Side-chain replacements in a minibinder for an Asp23/Gls24 family protein

A proline near the start of a helix was the landmark of this site, presenting its nonpolar ring beside the edge of a β-sheet. It belonged to the target, an Asp23/Gls24 family envelope stress response protein from Streptomycetaceae, which was paired with a 70-residue minibinder. Every structure and every effect on binding described here was predicted by computation, not measured.

Target sequence: MTIPAAQRGATTIADRVIARTATAAAREALHDLAHPTATARATGTTRRGTARLTLALDLPYPIDIPATTDAVHQHVSHRTAALIGLPVGTVRIRVERLHLPEAATTDGRQVR

Starting binder sequence: MKELLGVENFGDYKFTLEMLSENKVRITVEDSDKNKYIVELPAPMTLEEAKEIFESFISSKIKKYLEENQ

Here is the predicted structure of the unmutated complex.
């Protein structure tokens, strides 16, 4: 808890910087998994020196969801903590849409 | 409204599978340090698909745990 006064300003990170960092990291992970239709957007806040992240993903279907979300989670947590200098505690990954890679109108059905 | 569909513990990890109010699935992976990894999947997903995904999360974390402890 003994952060120098000058570094206090550097560790008081605007939510915008956290969101940009986490979004870039999520997209890097999805890119490394080579899925061109996947998208990611992140938001985040800090609380008591810990970052809390929420990611919104649109993923193609079928997809290996555990592998994809685990890779995103690991990369985002590591990358974000390294760049902002704060640990990442809670990460919520919301898969908001599972879509067919070839235009969503092929069958018109969702998972049901 | 929410329904607990499964709980597993391995090492320091706790895995929870829940069916939320209407066909939305939540998987929570929590370690002993209170860090939470929450994955929410969109409705409608079948219960079988949800269970398969849950088991895969558990297997993935077990594999990572074994790799870190070599």
């Amino acid at each position: 808890m003994t952060i120098p006064a000058a570094q206090r300003g550097a560790t008081t990170i605007a939510d915008r910087v956290i969101a940009r960092t986490a979004t870039a990291a999520a997209r890097e992970a999805l890119h490394d998994l080579a899925h061109p239709t996947a998208t990611a957007r992140a938001t985040g806040t800090t609380r008591r020196g810990t970052a809390r992240l929420t990611l919104a993903l649109d993923l193609p279907y079928p997809i290996d969801i555990p592998a994809t979300t685990d890779a995103v989670h690991q990369h985002v947590s590591h990358r974000t903590a390294a760049l902002i200098g704060l640990p990442v505690g809670t990460v919520r990954i919301r898969v908001e849409r599972l879509h067919l890679p070839e235009a969503a109108t092929t069958d018109g059905r969702q998972v049901r | 409204m929410k329904e607990l569909l499964g709980v597993e513990n391995f090492g320091d990890y706790k895995f929870t599978l829940e069916m939320l109010s209407e066909n939305k699935v939540r998987i929570t992976v929590e370690d002993s340090d209170k860090n939470k990894y929450i994955v929410e999947l969109p409705a409608p997903m079948t219960l079988e698909e949800a269970k398969e995904i849950f088991e895969s999360f558990i297997s993935s974390k077990i594999k990572k745990y074994l790799e870190e402890n070599q």

In the starting model, the binder's fourth strand lay along the target's sheet, with binder Lys36, Ile38 and Glu40 making backbone hydrogen bonds to target Val91, Ile93 and Val95. Binder Glu40 also formed salt bridges with target Arg92 and Arg94. The binder's helix met the target helix at that proline, Pro66, and at nearby Ile65 and Asp70. Each variant was made from the best design so far, called the template.

Variant 1. K64G removed the side chain of Lys64, a residue of the binder's helix that only grazed target Gln74. The variant ranked lower than the template. Gly64 had no lasting contact with the target. Since so little contact was given up, the likelier cost was glycine's flexibility, which tends to destabilize a helix.

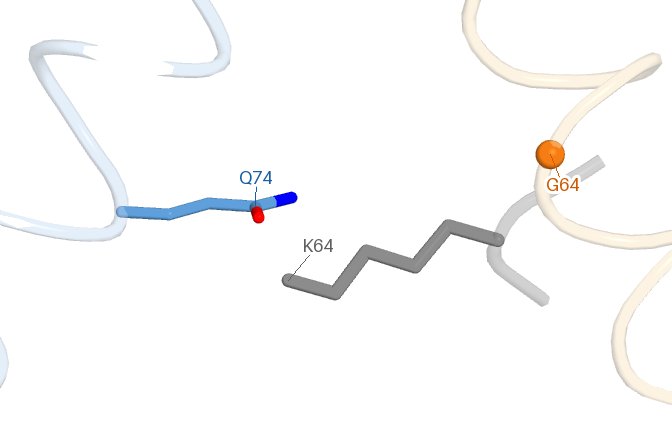
K64G near target Gln74, with the old side chain in gray, the new residue in orange and the target in blue. These views use one predicted model apiece and draw its polar contacts as dashes; a bond that most other predictions lack is treated as absent in the text.

Variant 2. K64Q exchanged the same lysine, at the fringe of target Gln74, for glutamine. The modelled interaction stayed about as strong, and the template was kept. Gln64 made a hydrogen bond to target Gln74, but exposed hydrogen bonds compete with water and often add little. Unlike glycine, glutamine suits a helix, which may explain why it was tolerated.

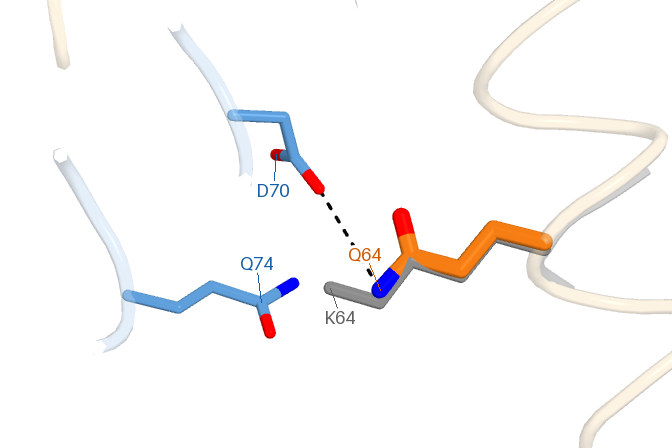
K64Q with target Asp70 and Gln74, the old binder superimposed on the new pose.

Variant 3. P44Q replaced a binder loop proline with no regular target contact, and F57D replaced a helix phenylalanine that rested against target Pro66. The result was expected to be a much weaker binder. It could not be placed reliably on the target. A charged carboxylate facing a nonpolar ring was a plausible cause, although the loop replacement may have contributed.

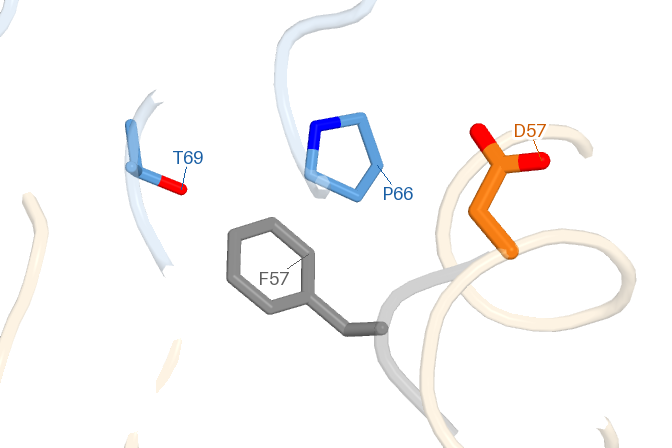
F57D with target Pro66 and Thr69, the variant laid onto the template's pose.

Variant 4. K61F put an aromatic ring in place of binder Lys61, which reached from the helix to form a salt bridge with target Asp70. The ranking hardly moved, and the replacement was not adopted. Phe61 only brushed that aspartate, suggesting that the lost salt bridge had been worth little.

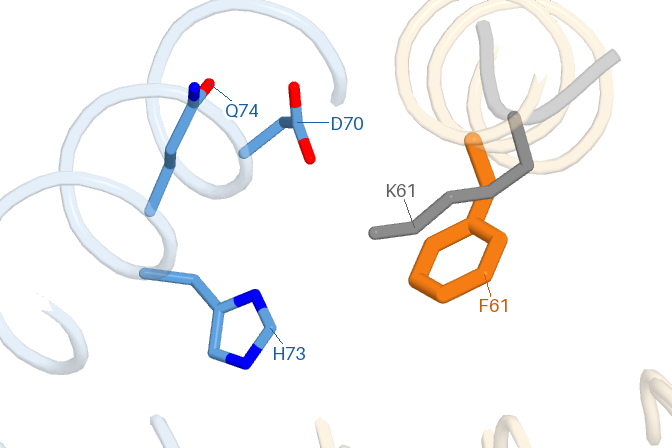
K61F beside target Asp70, His73 and Gln74.

Variant 5. N23Y changed Asn23, on the binder's third strand, which had no persistent contact with the target. It was expected neither to help nor to hurt, so the template stood. Tyr23 found no partner either, and binder Ser56 lost its packing against target Pro66 at no apparent cost.

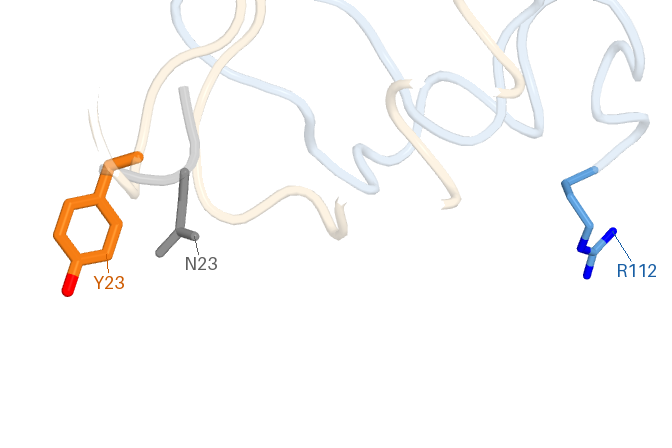
N23Y shown with target Arg112.

Variant 6. M45G stripped the side chain from Met45, a binder loop residue in light contact with target Ile65 and Leu98. The variant ranked about level with the template and was set aside. Gly45 did not engage the target, and packing was lost between binder Ile53 and target Ile65 and between binder Ser56 and target Pro66. These particular contacts appeared dispensable.

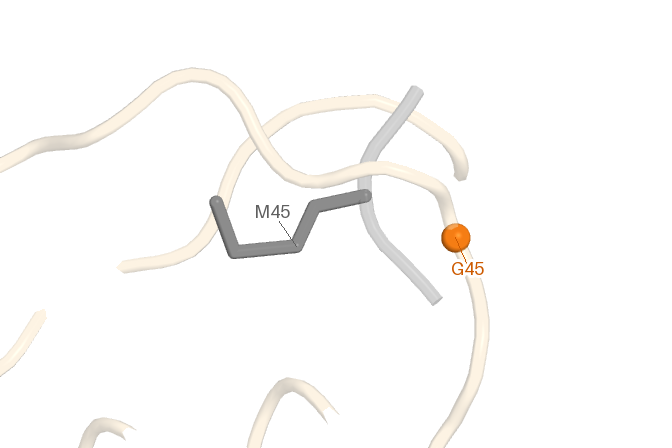
M45G with the old binder superimposed on the new pose and no target residue near enough to draw.

Variant 7. I53S and F57V shrank two residues of the binder's helix: Ile53, which lay against target Ile65 and Pro66, and Phe57, which shared that proline. The modelled interaction got far weaker. No trustworthy pose emerged. Serine and valine probably left the nonpolar patch poorly covered, and neither favors a helix, but their effects could not be separated.

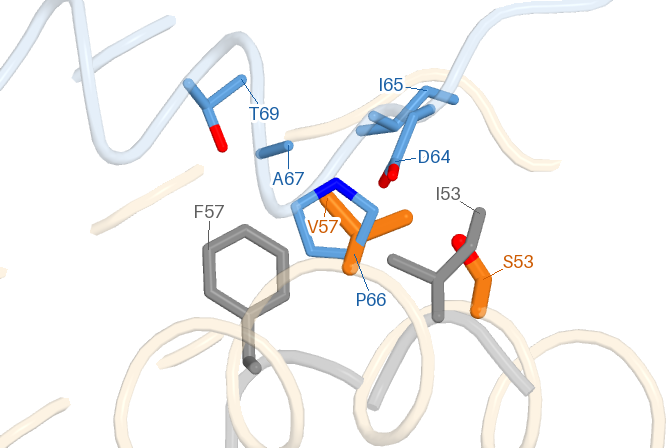
I53S and F57V on the template's pose, with target Asp64, Ile65, Pro66, Ala67 and Thr69.

Variant 8. I53Y enlarged the binder isoleucine that faced target Ile65 and Pro66. This variant ranked lower. Its placement was too uncertain for new contacts to be assigned. One reading was that tyrosine's long, rigid side chain did not fit the space between the helices.

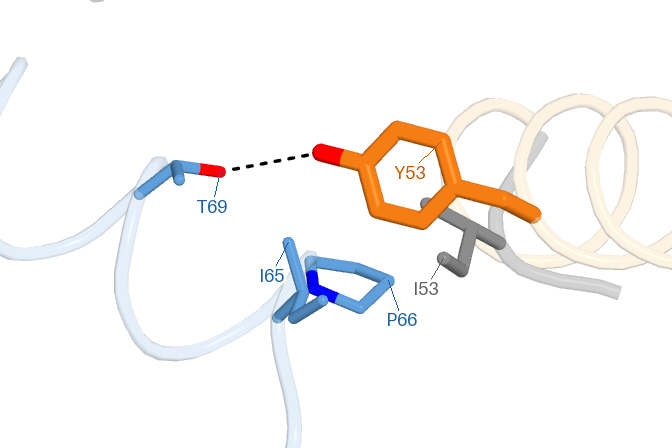
I53Y beside target Ile65, Pro66 and Thr69.

Variant 9. Y37L replaced Tyr37 on the binder's fourth strand. The tyrosine had leaned on target Thr69, Asp70 and His73, hydrogen bonding to the threonine's side chain and to the backbone of Thr69 and Asp70. The variant was expected to be a much stronger binder and became the template. Leu37 nestled against target His73, Val91 and Ile93, while binder Lys36 gained a backbone hydrogen bond to target Gly89. The smaller, nonpolar leucine probably fitted better between the target's helix and strand, letting the strand pairing extend and outweighing the lost hydrogen bonds.

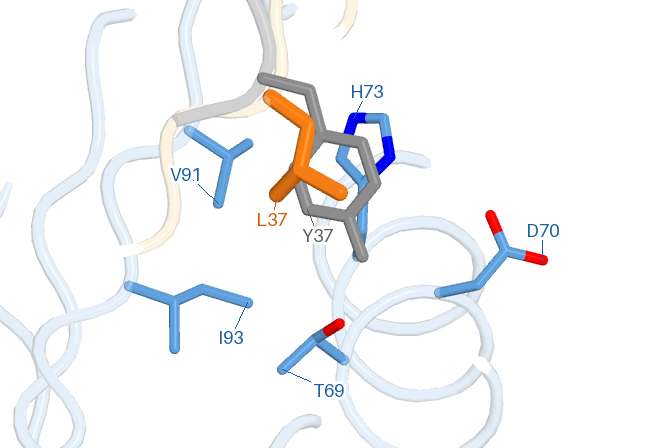
Y37L among target Thr69, Asp70, His73, Val91 and Ile93.

Variant 10. A43R altered a binder loop alanine with no stable target contact, and S56A altered a helix serine that by now only skimmed target Pro66. The pair ranked higher, and both were carried forward. Arg43 found no steady partner and Ala56 still only skimmed the proline, so the contacts did not explain the gain. Alanine may have steadied the helix, but neither replacement was tested alone.

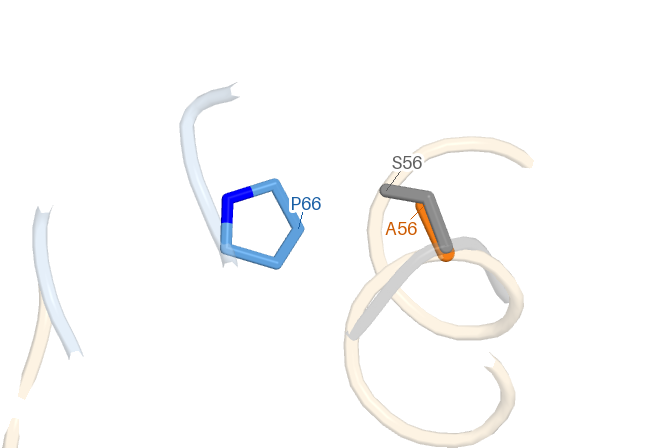
S56A next to target Pro66.

Variant 11. L41V shortened Leu41, which sat on the binder's fourth strand against target Ile65 and Val95, while E49Q neutralized a helix glutamate that did not engage the target. The modelled interaction became much weaker. Val41 still met target Ile65 but no longer Val95, binder Pro42 lost its packing with target Leu98, and Gln49 remained unengaged. Valine's shorter reach seemed the likelier cause, though this pair alone could not establish that.

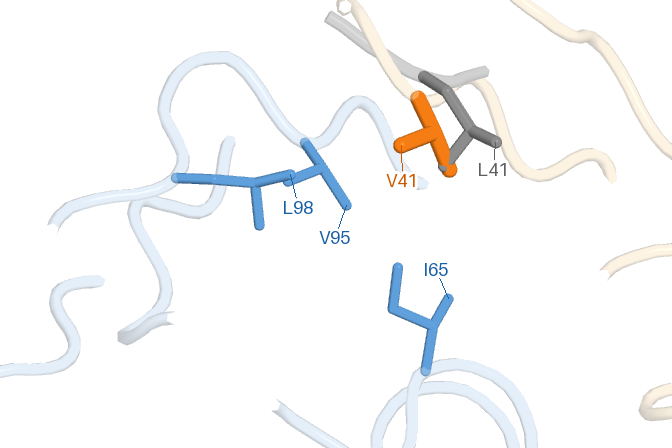
L41V with target Ile65, Val95 and Leu98.

Variant 12. S60H introduced histidine at Ser60 of the binder's helix, where the serine made only glancing contact with target Pro66. The replacement was expected to help, and it joined the template. His60 lay against target Pro66, Ala67 and Asp70 and hydrogen bonded to the aspartate, while binder Ile53 regained its packing with the proline. The imidazole ring probably suited this mixed surface by offering both a flat face and a hydrogen bond donor.

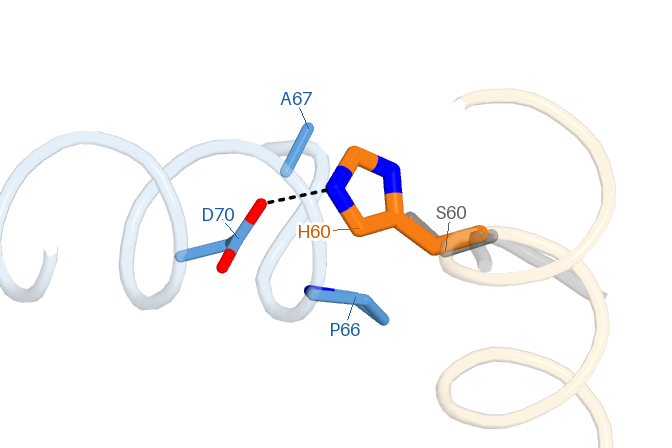
S60H beside target Pro66, Ala67 and Asp70.

Variant 13. L41V was combined with S59E. Binder Leu41 still contacted target Ile65 and Val95, whereas Ser59, on the binder's helix, had no lasting partner. The variant ranked far lower. Val41 merely grazed target Ile65, Val95 and Leu98, and Glu59 made no steady contact. Binder Arg43 picked up target Leu98, but binder Glu40, Pro42 and Ile53 lost their packing with target Arg92, Leu98 and Pro66, respectively, suggesting a broadly loosened interface.

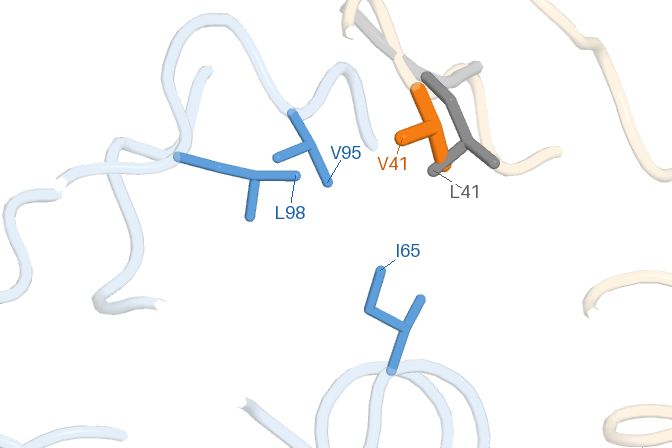
L41V, from the variant with S59E, near target Ile65, Val95 and Leu98.

Variant 14. K61F was applied to the updated template, in which binder Lys61 still formed its salt bridge with target Asp70. Predicted binding was essentially unchanged, so the lysine stayed. Phe61 now rested on the aspartate, and binder Ile38 gained contact with target Thr90. The added packing may have roughly offset the lost charge pair.

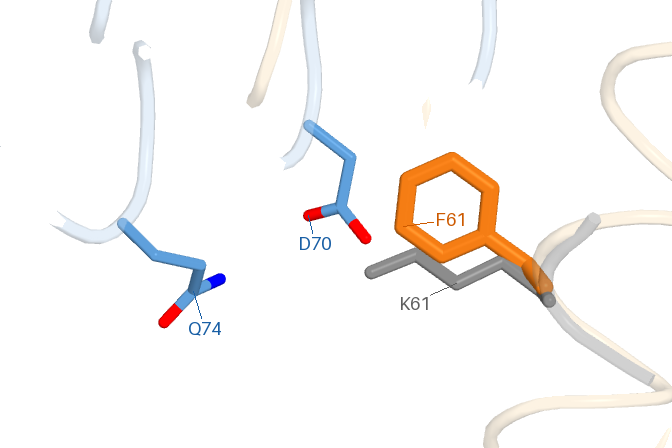
K61F with target Asp70 and Gln74.

Variant 15. L41V alone trimmed the binder leucine that spanned target Ile65 and Val95. It was expected to hurt greatly. Val41 retained only a faint contact with target Ile65, and binder Ile53 lost its packing with target Pro66. This isolated the valine as sufficient for a large predicted loss, probably because it branches close to the backbone and could not bridge the target's helix and strand.

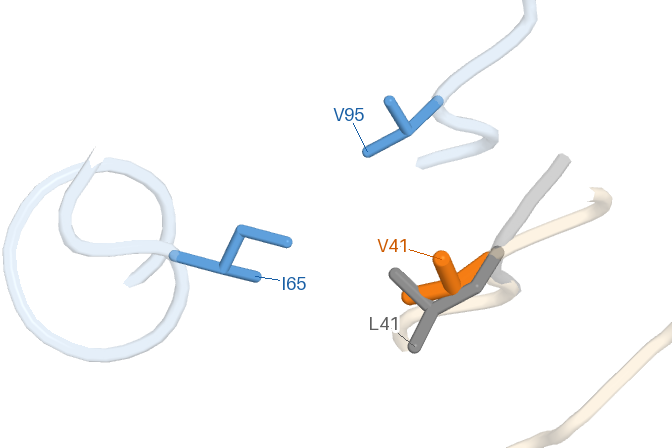
L41V beside target Ile65 and Val95.

Variant 16. G11A changed a binder loop glycine with no regular target contact, and K61F again replaced the lysine paired with target Asp70. The variant ranked about the same as the template, and neither replacement was kept. Ala11 stayed out of the interface, Phe61 lay against the aspartate, and binder Ile53 gained packing with target Ile65. Once more, a positive charge at binder position 61 seemed optional.

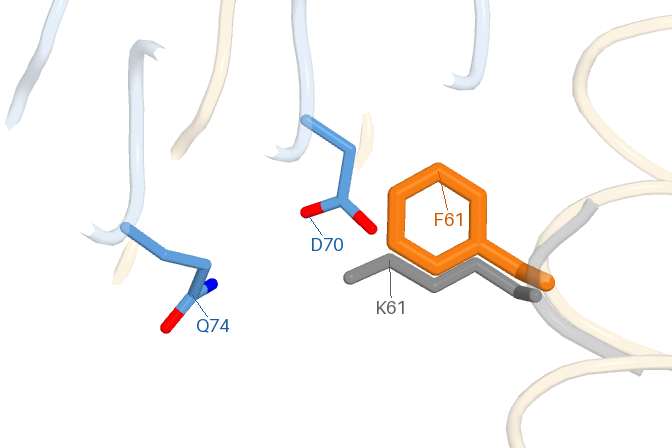
K61F, from the variant with G11A, near target Asp70 and Gln74.

Variant 17. E22G removed a binder loop glutamate that had no steady target partner, while L41V shortened the leucine lying on target Ile65 and Val95. The variant was expected to be a weaker binder. Gly22 remained unengaged, Val41 only brushed target Val95, and binder Pro42 and Ile53 lost their packing with target Leu98 and Pro66, respectively. Insufficient reach again fitted, but the contacts did not explain why this drop was smaller than in the other L41V variants.

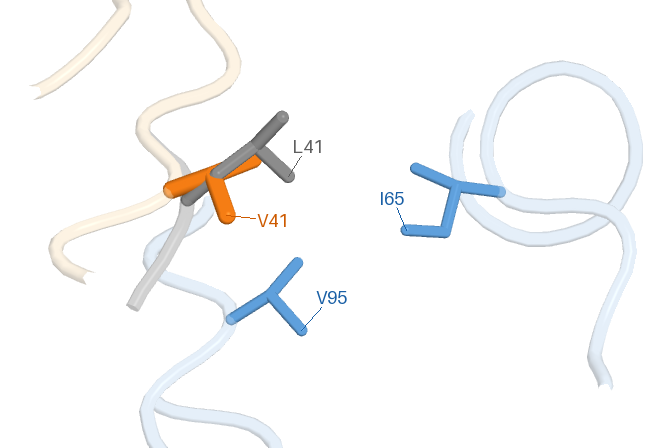
L41V, from the variant with E22G, near target Ile65 and Val95.

Variant 18. F57L and K64R both fell on the binder's helix, where Phe57 now covered target Ile65 and Pro66 and Lys64 formed a salt bridge with target Asp70. The modelled interaction got far weaker. Leu57 reached only the proline, while Arg64 kept the salt bridge and added contact with target Gln74. Binder Asn35 and Ile53 also gained packing with target Gly89 and Ile65, respectively. Losing the aromatic ring was the likelier cause, since every variant lacking Phe57 fared badly, although that residue was never replaced alone.

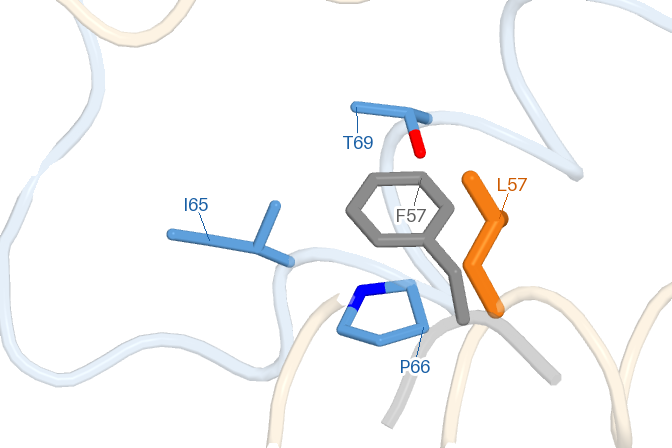
F57L with target Ile65, Pro66 and Thr69.

Variant 19. E67K reversed the charge of Glu67, near the end of the binder's helix and without stable target contact. The ranking was about the same, and the template was retained. Lys67 did not engage the target either, so its charge probably mattered little.

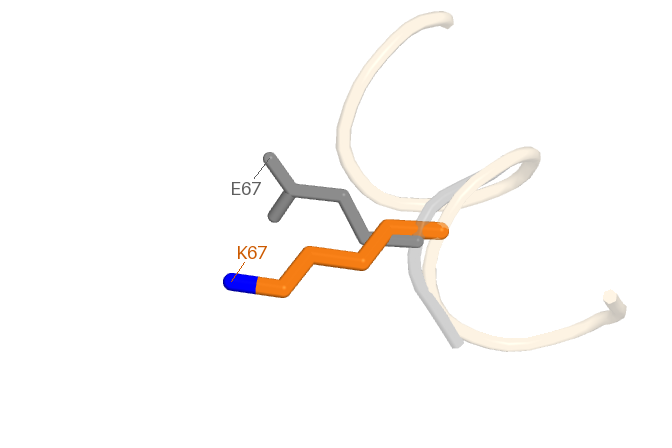
E67K, with no target residue close enough to be drawn.

The best design overall was variant 12, which carried Y37L, A43R, S56A and S60H. It ranked far higher than the starting design, and its interface was predicted with confidence.

Final binder sequence: MKELLGVENFGDYKFTLEMLSENKVRITVEDSDKNKLIVELPRPMTLEEAKEIFEAFISHKIKKYLEENQ

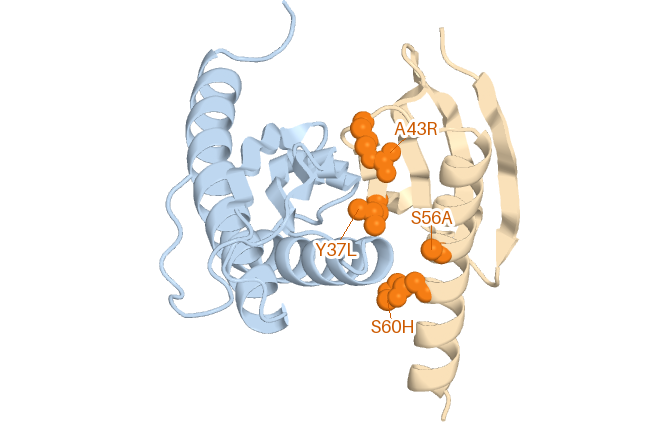
The whole final complex, with the target in pale blue, the binder in pale orange and the side chains that differ from the start as orange spheres.

The predictions favored a binder that extended the target's sheet and covered the adjoining helix. Binder Lys36, Ile38 and Glu40 paired with the target backbone from Gly89 to Val95, the glutamate complemented target Arg92 and Arg94, and binder Pro42 rested on target Val95, Glu96 and Leu98. None of these binder residues was varied, so their importance was inferred from the structure alone.

For side-chain packing, the predictions favored leucine at binder position 37, against target His73 and Ile93, and at position 41, long enough to reach both target Ile65 and Val95. Around target Pro66 they favored the binder's nonpolar Ile53, aromatic Phe57 and His60, which also hydrogen bonded to target Asp70. Binder Arg43 and Ala56 were supported only as a pair, while position 61 accepted lysine or phenylalanine.

The binder choices to avoid, by these predictions, were valine at 41, tyrosine at 37 or 53, glycine at 64 and, on the evidence of paired replacements, a smaller or charged residue at 57. Overall, they favored side chains of the right size and shape for the target's nonpolar patches over additional polar contacts at the rim.